# Fitting a minibinder to a helical site on a DUF6082 protein

A surface that mixes oily and charged side chains poses an awkward problem. A binder must cover the oily ones while leaving the charged ones access to water or a suitable partner. Our target, a DUF6082 family protein from Streptomyces, presents such a surface, mostly on helices. The 66-residue minibinder meets it with three strands, their adjoining loops and a helix.

Target sequence: MKTSLAVLGLVAVGAVQIAQKERHQRQTTEIAVARIHQDWLTHLTTHPNLAVLWAPKDLDAQQYVELLNANQQISSLGLRHRLGLARGQRLSYLATYLMGREHCRRYWQRFGAFREEEALGEKSREHFHEVMNDAYMAQQERKPADA

Starting binder sequence: MSEFELVSIEKAKVKFKGKEYDVKYAIAKRDGQEYIFIGPADDGDELYTFSEYFSEKVAKQILEKQ

Predicted starting complex, target first:
Amino acid sequence: MKTSLAVLGLVAVGAVQIAQKERHQRQTTEIAVARIHQDWLTHLTTHPNLAVLWAPKDLDAQQYVELLNANQQISSLGLRHRLGLARGQRLSYLATYLMGREHCRRYWQRFGAFREEEALGEKSREHFHEVMNDAYMAQQERKPADA
Amino acid sequence: MSEFELVSIEKAKVKFKGKEYDVKYAIAKRDGQEYIFIGPADDGDELYTFSEYFSEKVAKQILEKQ
């Protein structure tokens, strides 16, 4: 049975459209989940009594809110990277900017190792972690007392 | 803008990539929808994060225990 070039072309276009639709649906779902998670973190930062109940016992509410703010910024950059909106030198620049902030360095010092474990087996997340960790290490070498 | 209404804070053990973690989770409501948010355990020695990726991967384990 011979298939015409027009029929083969239709099948190929259909497969590309299905793959594009699936990618867009996954991205839309990921953005929606990320927004809900960001809304929760904002809720914690605006409700100190809840933040106290939620925080690890070694942190007071203000210390925890600062880590939540760092979490929000780092997670937002991670999402932008996974969506293809921050790559290469732009990603490195933004990572360096974040690690120039003391709250982000405290977050990374405490949770960076877990973020590494979380990323294992996921190439995009591994790359994001590598760039963030490189930026963190570079800031540690530029301690103000050493300048 | 609608706010979350906290229903409860509970504790659970979850598995992620072959390791077991002690976590807290909140059940909260907003606009007629229930949400589960996963956060750190109470002690400060635990290695946790507010990652939505970790939360998504373990949320089903918590729902199955409800």

Every structure here, and every gain, loss or tie in affinity, is a computational estimate rather than a measurement. Each variant makes one change to the parent sequence, meaning the best design so far, and is compared with it.

## The strands and a neighboring loop

What happens when the binder's phenylalanine 37, which rests against target Ile36 and Trp40 from the third strand, is changed to asparagine? Predicted affinity decreases sharply. The variant cannot be placed on the target with confidence, so its contacts are unknown. A small polar amide is probably a poor substitute for a ring covering two hydrophobic side chains.

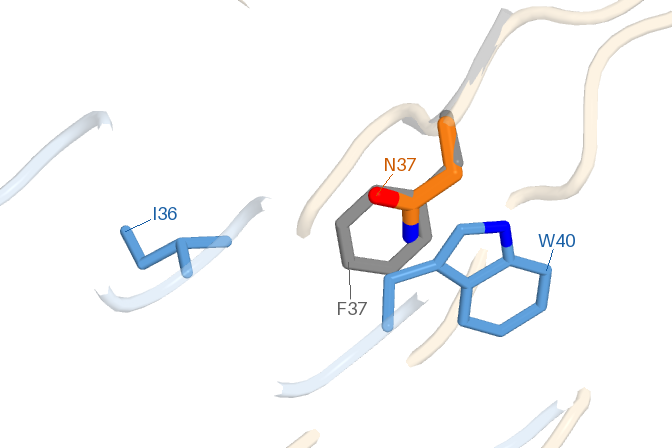
Phenylalanine 37 to asparagine beside target Ile36 and Trp40, with the old side chain gray, the new one orange and target residues blue. Here and below, any dashes link polar atoms that lie close in one sampled model; some don't hold up in repeat predictions, and the text doesn't count them.

Binder Asp42 lies in a loop, touching target Lys57 and sharing a backbone hydrogen bond with it. What does changing aspartate 42 to asparagine do? The variant is predicted to bind more weakly. Asn42 keeps no consistent contact, and binder Pro40 loses touch with target Pro56. The negative charge may have helped hold this loop near the lysine.

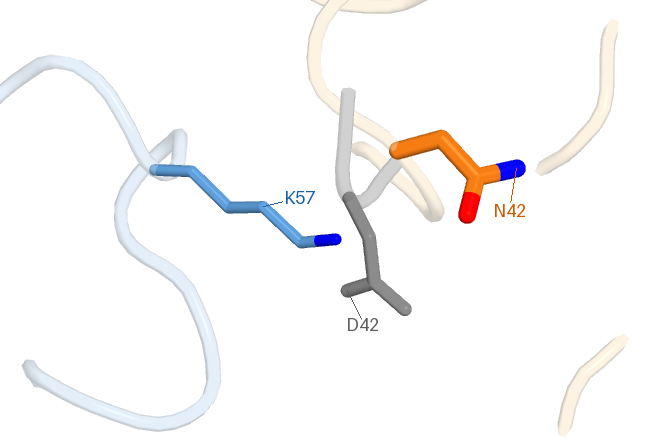
Aspartate 42 to asparagine, with target Lys57.

How does the binder respond to changing tyrosine 25 to phenylalanine, at a second-strand position that only grazes target Trp54? There is a large decrease in predicted affinity, and no reliable placement emerges. So faint a contact does not explain the loss; the missing hydroxyl might matter to the binder's own structure.

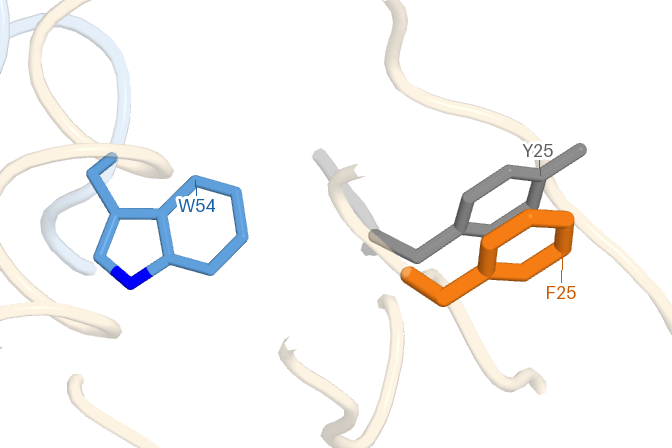
Tyrosine 25 to phenylalanine near target Trp54, with the variant overlaid on the parent's pose.

On the first strand, binder Phe4 lies against target Asp39, Trp40 and His43. What follows from changing phenylalanine 4 to valine? This variant is predicted to bind much more weakly, and its position on the target is uncertain. Valine is hydrophobic too, but it likely cannot reproduce the ring's broad, flat contact.

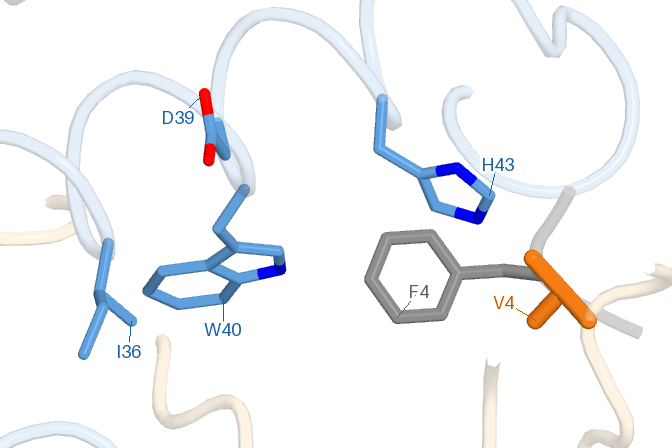
Phenylalanine 4 to valine, with target Ile36, Asp39, Trp40 and His43.

## The loop before the binder's helix

Binder Leu47 only brushes target Arg110 and Phe114. What comes of changing leucine 47 to asparagine? Predicted affinity increases, and this variant becomes the parent sequence. Asn47 settles against target Arg110, binder Thr49 gains contact with target Phe111, and binder Ser51 gains a backbone hydrogen bond to target Glu118. A few contacts disappear, including the bond between binder Asp42 and target Lys57. A polar amide plausibly suits the arginine's surroundings better than a hydrophobic group does.

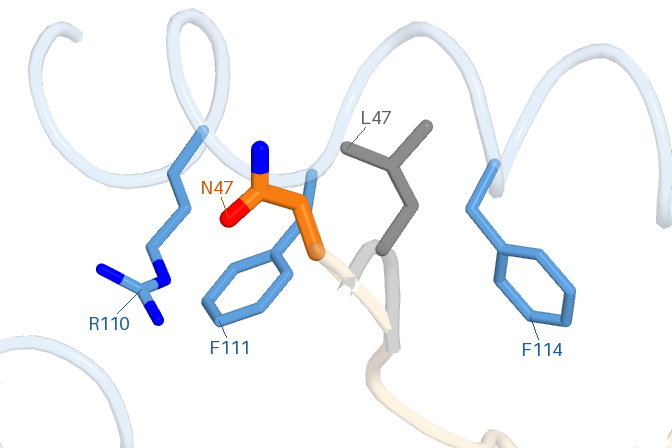
Leucine 47 to asparagine, with target Arg110, Phe111 and Phe114.

In this parent, binder Thr49 sits against target Tyr107 and Phe111. What is the effect of changing threonine 49 to leucine? The binder is predicted to bind more weakly. Leu49 loses both aromatic neighbors and makes only glancing contact with target Asn71. The spot seems to suit a compact side chain, perhaps one with a hydroxyl.

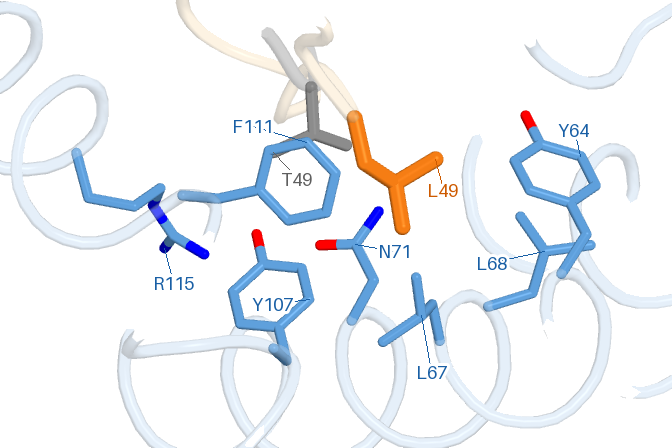
Threonine 49 to leucine among target residues including Asn71, Tyr107 and Phe111.

## The first and third strands

What if glutamate 34, on the binder's third strand and without a lasting target contact, is changed to tyrosine? A steep decrease in affinity is predicted, with no trustworthy arrangement of the complex. The contacts offer no explanation, though exchanging a charge for a bulky ring could disturb the binder itself.

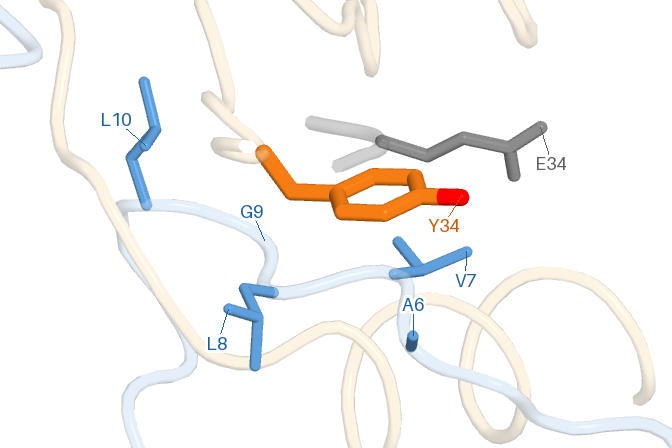
Glutamate 34 to tyrosine, overlaid on the parent's pose, with target Ala6 through Leu10.

Binder Phe4 still meets target Asp39, Trp40 and His43. How does changing phenylalanine 4 to leucine play out? Predicted affinity decreases greatly, even though Leu4 reaches the same three residues. Taken with the valine variant, this suggests that the position needs the size or flat aromatic face of the ring. Touching the same neighbors does not guarantee an equally good fit.

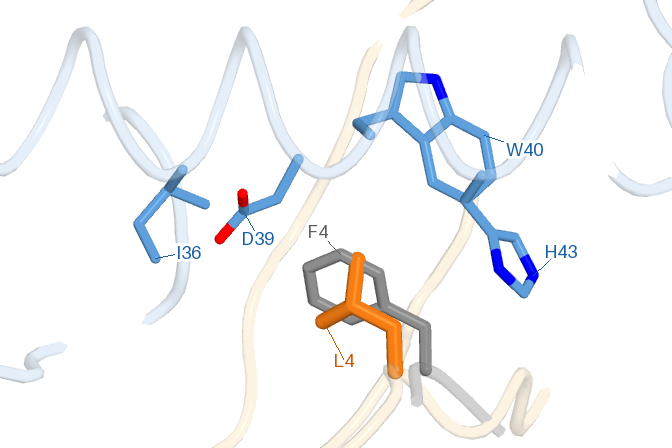
Phenylalanine 4 to leucine, with target Ile36, Asp39, Trp40 and His43.

## The binder's loops

Binder Asn47 rests against target Arg110. What results from changing asparagine 47 to phenylalanine? The variant is predicted to bind more weakly. The ring reaches target Pro56 and Phe111 as well as Arg110, and binder Tyr53 regains contact with target Glu118, but binder Ser51 loses its backbone hydrogen bond to that glutamate. Both leucine and phenylalanine trail asparagine here, which points to a preference for something small and polar.

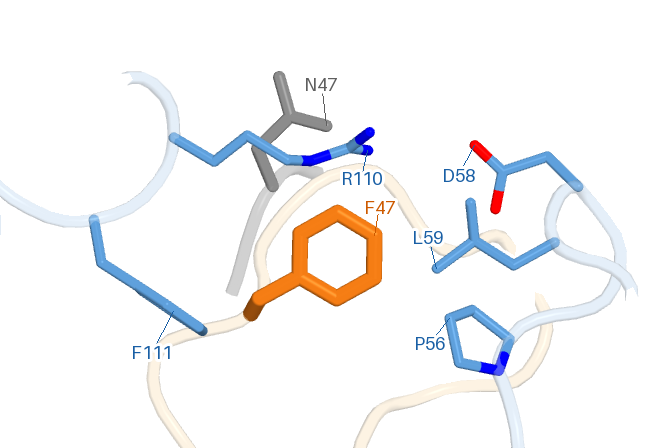
Asparagine 47 to phenylalanine, with the parent overlaid on the variant's pose and target Pro56, Arg110 and Phe111 drawn.

From another loop, binder Lys17 hydrogen-bonds to the backbone of target Glu117, Glu118 and Leu120. Does changing lysine 17 to histidine matter? Predicted affinity is essentially unchanged, and the parent sequence stays. His17 keeps the bond to Glu117 and leans against Leu120, which may make up for the bonds it loses.

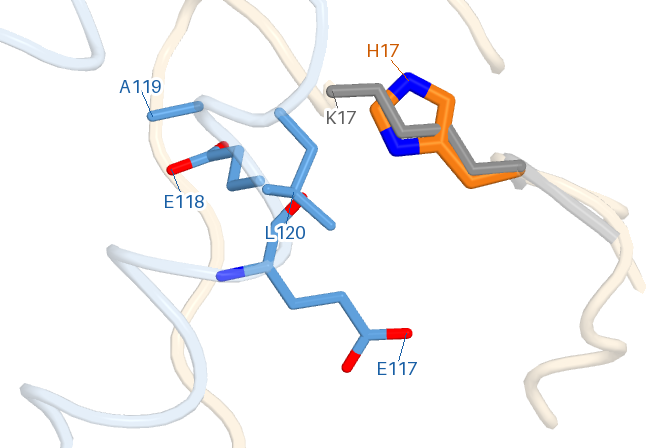
Lysine 17 to histidine, with target Glu117 through Leu120.

What about changing the binder's glutamate 46, which hardly meets target Arg110, to aspartate? The two designs are predicted to bind about equally, so the change is not kept. Asp46 forms a salt bridge with Arg110 and touches target Pro56. Elsewhere, binder Tyr53 gains contact with target Glu118, while binder Ser51 loses its backbone bond to it and binder Phe50 leaves target Phe114. The gains and losses may simply cancel.

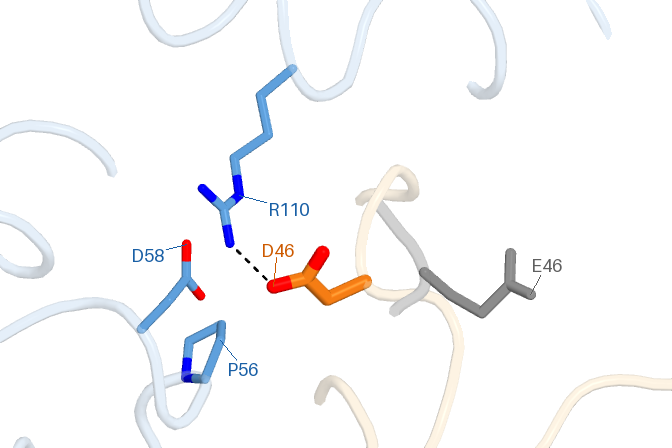
Glutamate 46 to aspartate, with target Pro56, Asp58 and Arg110.

## The binder's helix

In the current parent, binder Glu56 has no persistent partner on the target. What does changing glutamate 56 to valine bring? Predicted affinity holds about level, and glutamate stays. Val56 touches target Val33, and binder Lys24 and Asp42 gain hydrogen bonds to the target backbone. However, binder Glu52 loses target Val33 and binder Tyr53 loses target Glu122, so the interface appears to trade one set of contacts for another.

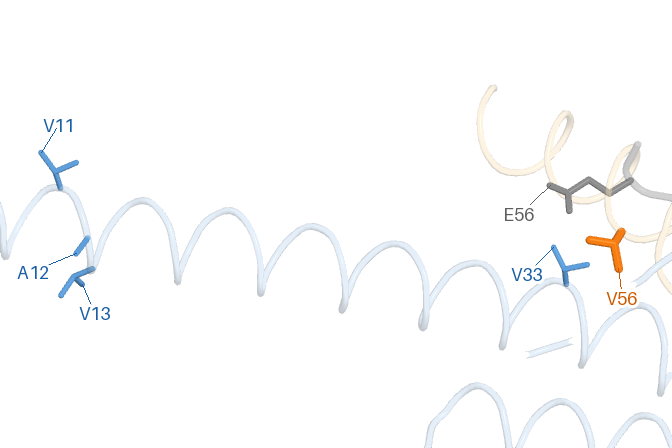
Glutamate 56 to valine, with target Val11, Ala12, Val13 and Val33.

Farther along the helix, binder Leu63 also lacks a regular target contact. How does changing leucine 63 to methionine turn out? There is no appreciable difference in predicted affinity, and the parent is retained. Met63 likewise stays clear of the target, while contact with target Glu118 is gained at binder Tyr53 and lost at Ser51. Swapping similar hydrophobic residues outside the interface probably costs little.

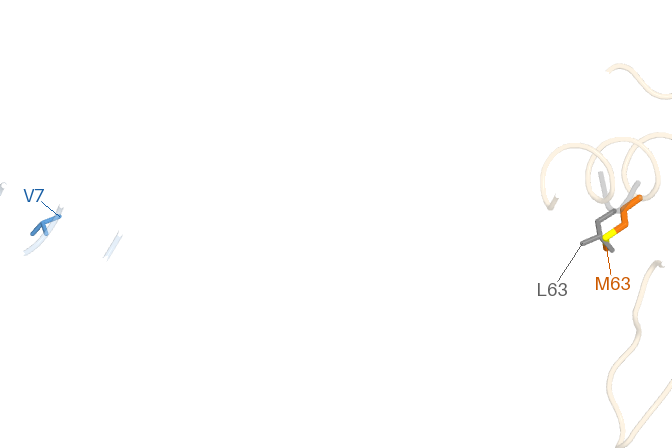
Leucine 63 to methionine, with target Val7.

## Around target Phe114 and Glu117

On the third strand, binder Pro40 now just skims target Trp54. What happens on changing proline 40 to valine? The variant is predicted to bind much more tightly and becomes the parent sequence. The binder repositions, and Val40 lies against target Phe114, which binder Tyr48 and Phe50 leave. Tyr48 instead meets target Trp54 and makes a backbone hydrogen bond to target Tyr64. Binder Lys24 now bonds to Trp54 through its own backbone. Valine suits strands and restores the backbone NH that proline lacks, so the gain may reflect the whole rearrangement as well as the new hydrophobic contact.

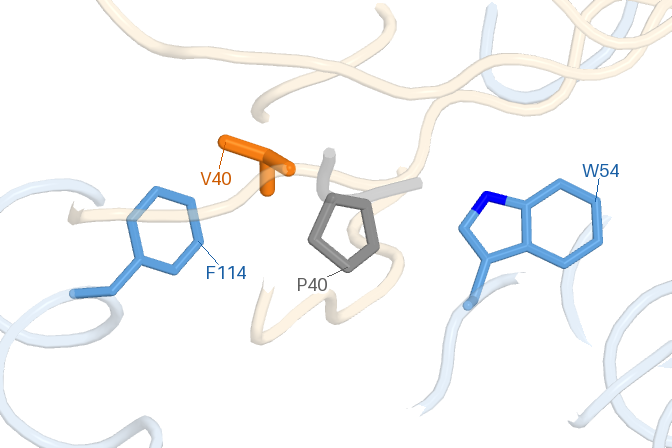
Proline 40 to valine, with target Trp54 and Phe114.

Binder Lys19, on the second strand, forms a salt bridge with target Glu117. What follows from changing lysine 19 to glutamate? Predicted affinity decreases substantially. Glu19 finds no stable partner, and the binder sits differently on the target. Reversing the charge likely turns attraction into repulsion.

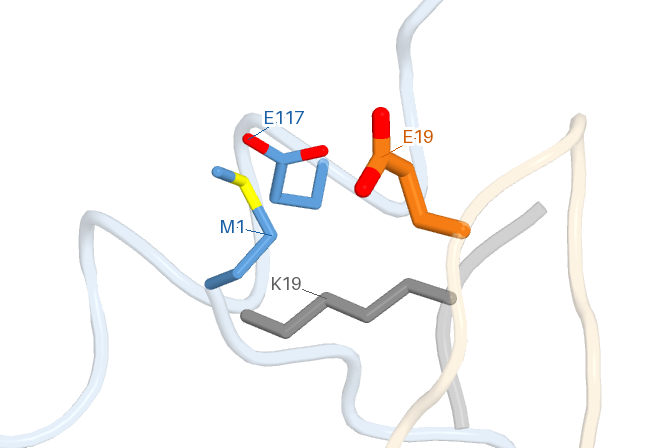
Lysine 19 to glutamate, with target Met1 and Glu117.

## The near end of the binder's helix

Binder Ser55 makes no sustained contact with the target. What does changing serine 55 to leucine do? The variant is predicted to bind far more weakly. Leu55 makes no sustained contact either, yet the binder moves. Despite new contacts at binder Tyr48 and Phe50, Val40 leaves target Phe114, Asn47 loses a hydrogen bond to target Arg110, and Lys24 loses its backbone bond to target Trp54. The larger side chain may crowd the binder's own structure and displace these residues indirectly.

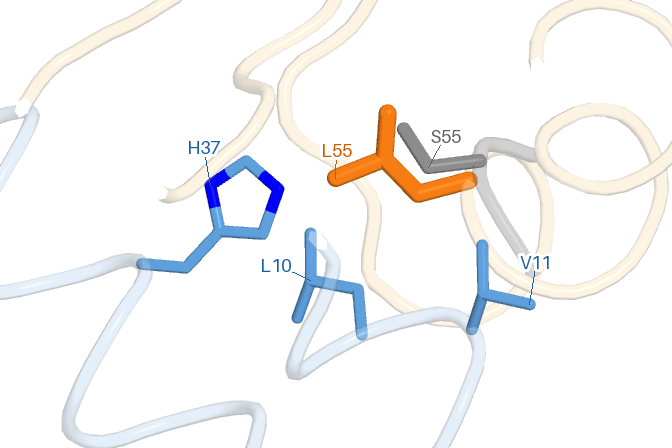
Serine 55 to leucine, with target Leu10, Val11 and His37.

## The whole interface

The best design carries two changes, leucine 47 to asparagine and proline 40 to valine, and is predicted to bind much more tightly than the starting binder. Its modelled interface is a confident one.

Final binder sequence: MSEFELVSIEKAKVKFKGKEYDVKYAIAKRDGQEYIFIGVADDGDENYTFSEYFSEKVAKQILEKQ

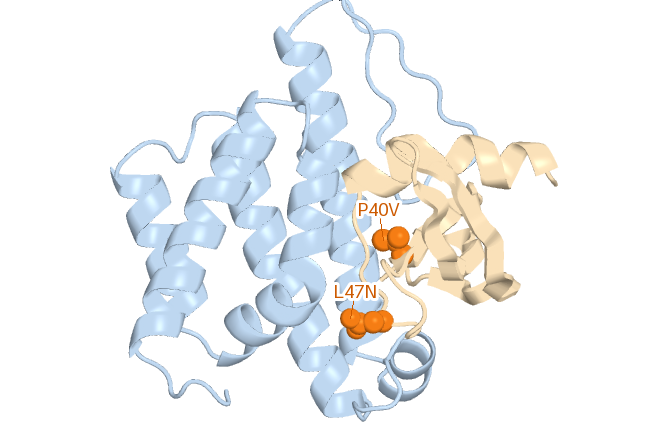
The final complex, with the target pale blue, the binder pale orange and the changed side chains, Val40 and Asn47, as orange spheres.

The predictions favor aromatic rings at binder positions 4 and 37, covering target Trp40 and its neighbors, and valine over proline at position 40, against target Phe114. Binder Phe50 also lies among target Trp40, Leu41, Leu44, Trp54 and Leu68, although no variant tests it.

In the loop before the helix, they favor compact polar side chains. In the final model, binder Asn47 hydrogen-bonds to target Arg110, and binder Thr49 to target Asn71 and Tyr107. Binder position 19 is best kept positive opposite target Glu117, while position 17 accepts lysine or histidine. Untested salt bridges join binder Arg30 to target Asp39 and binder Glu52 to target Arg82. Aspartate is preferred to asparagine at binder position 42, but that comparison predates the final pose, which puts it near the like charge of target Glu117.

The predictions argue against replacing the ring at binder position 4 with an aliphatic group or the one at 37 with a small polar group, adding hydrophobic bulk at 47 or 49, and making 19 acidic. They also favor keeping binder Tyr25, Glu34 and Ser55, where changes bring large predicted losses despite little or no direct contact with the target.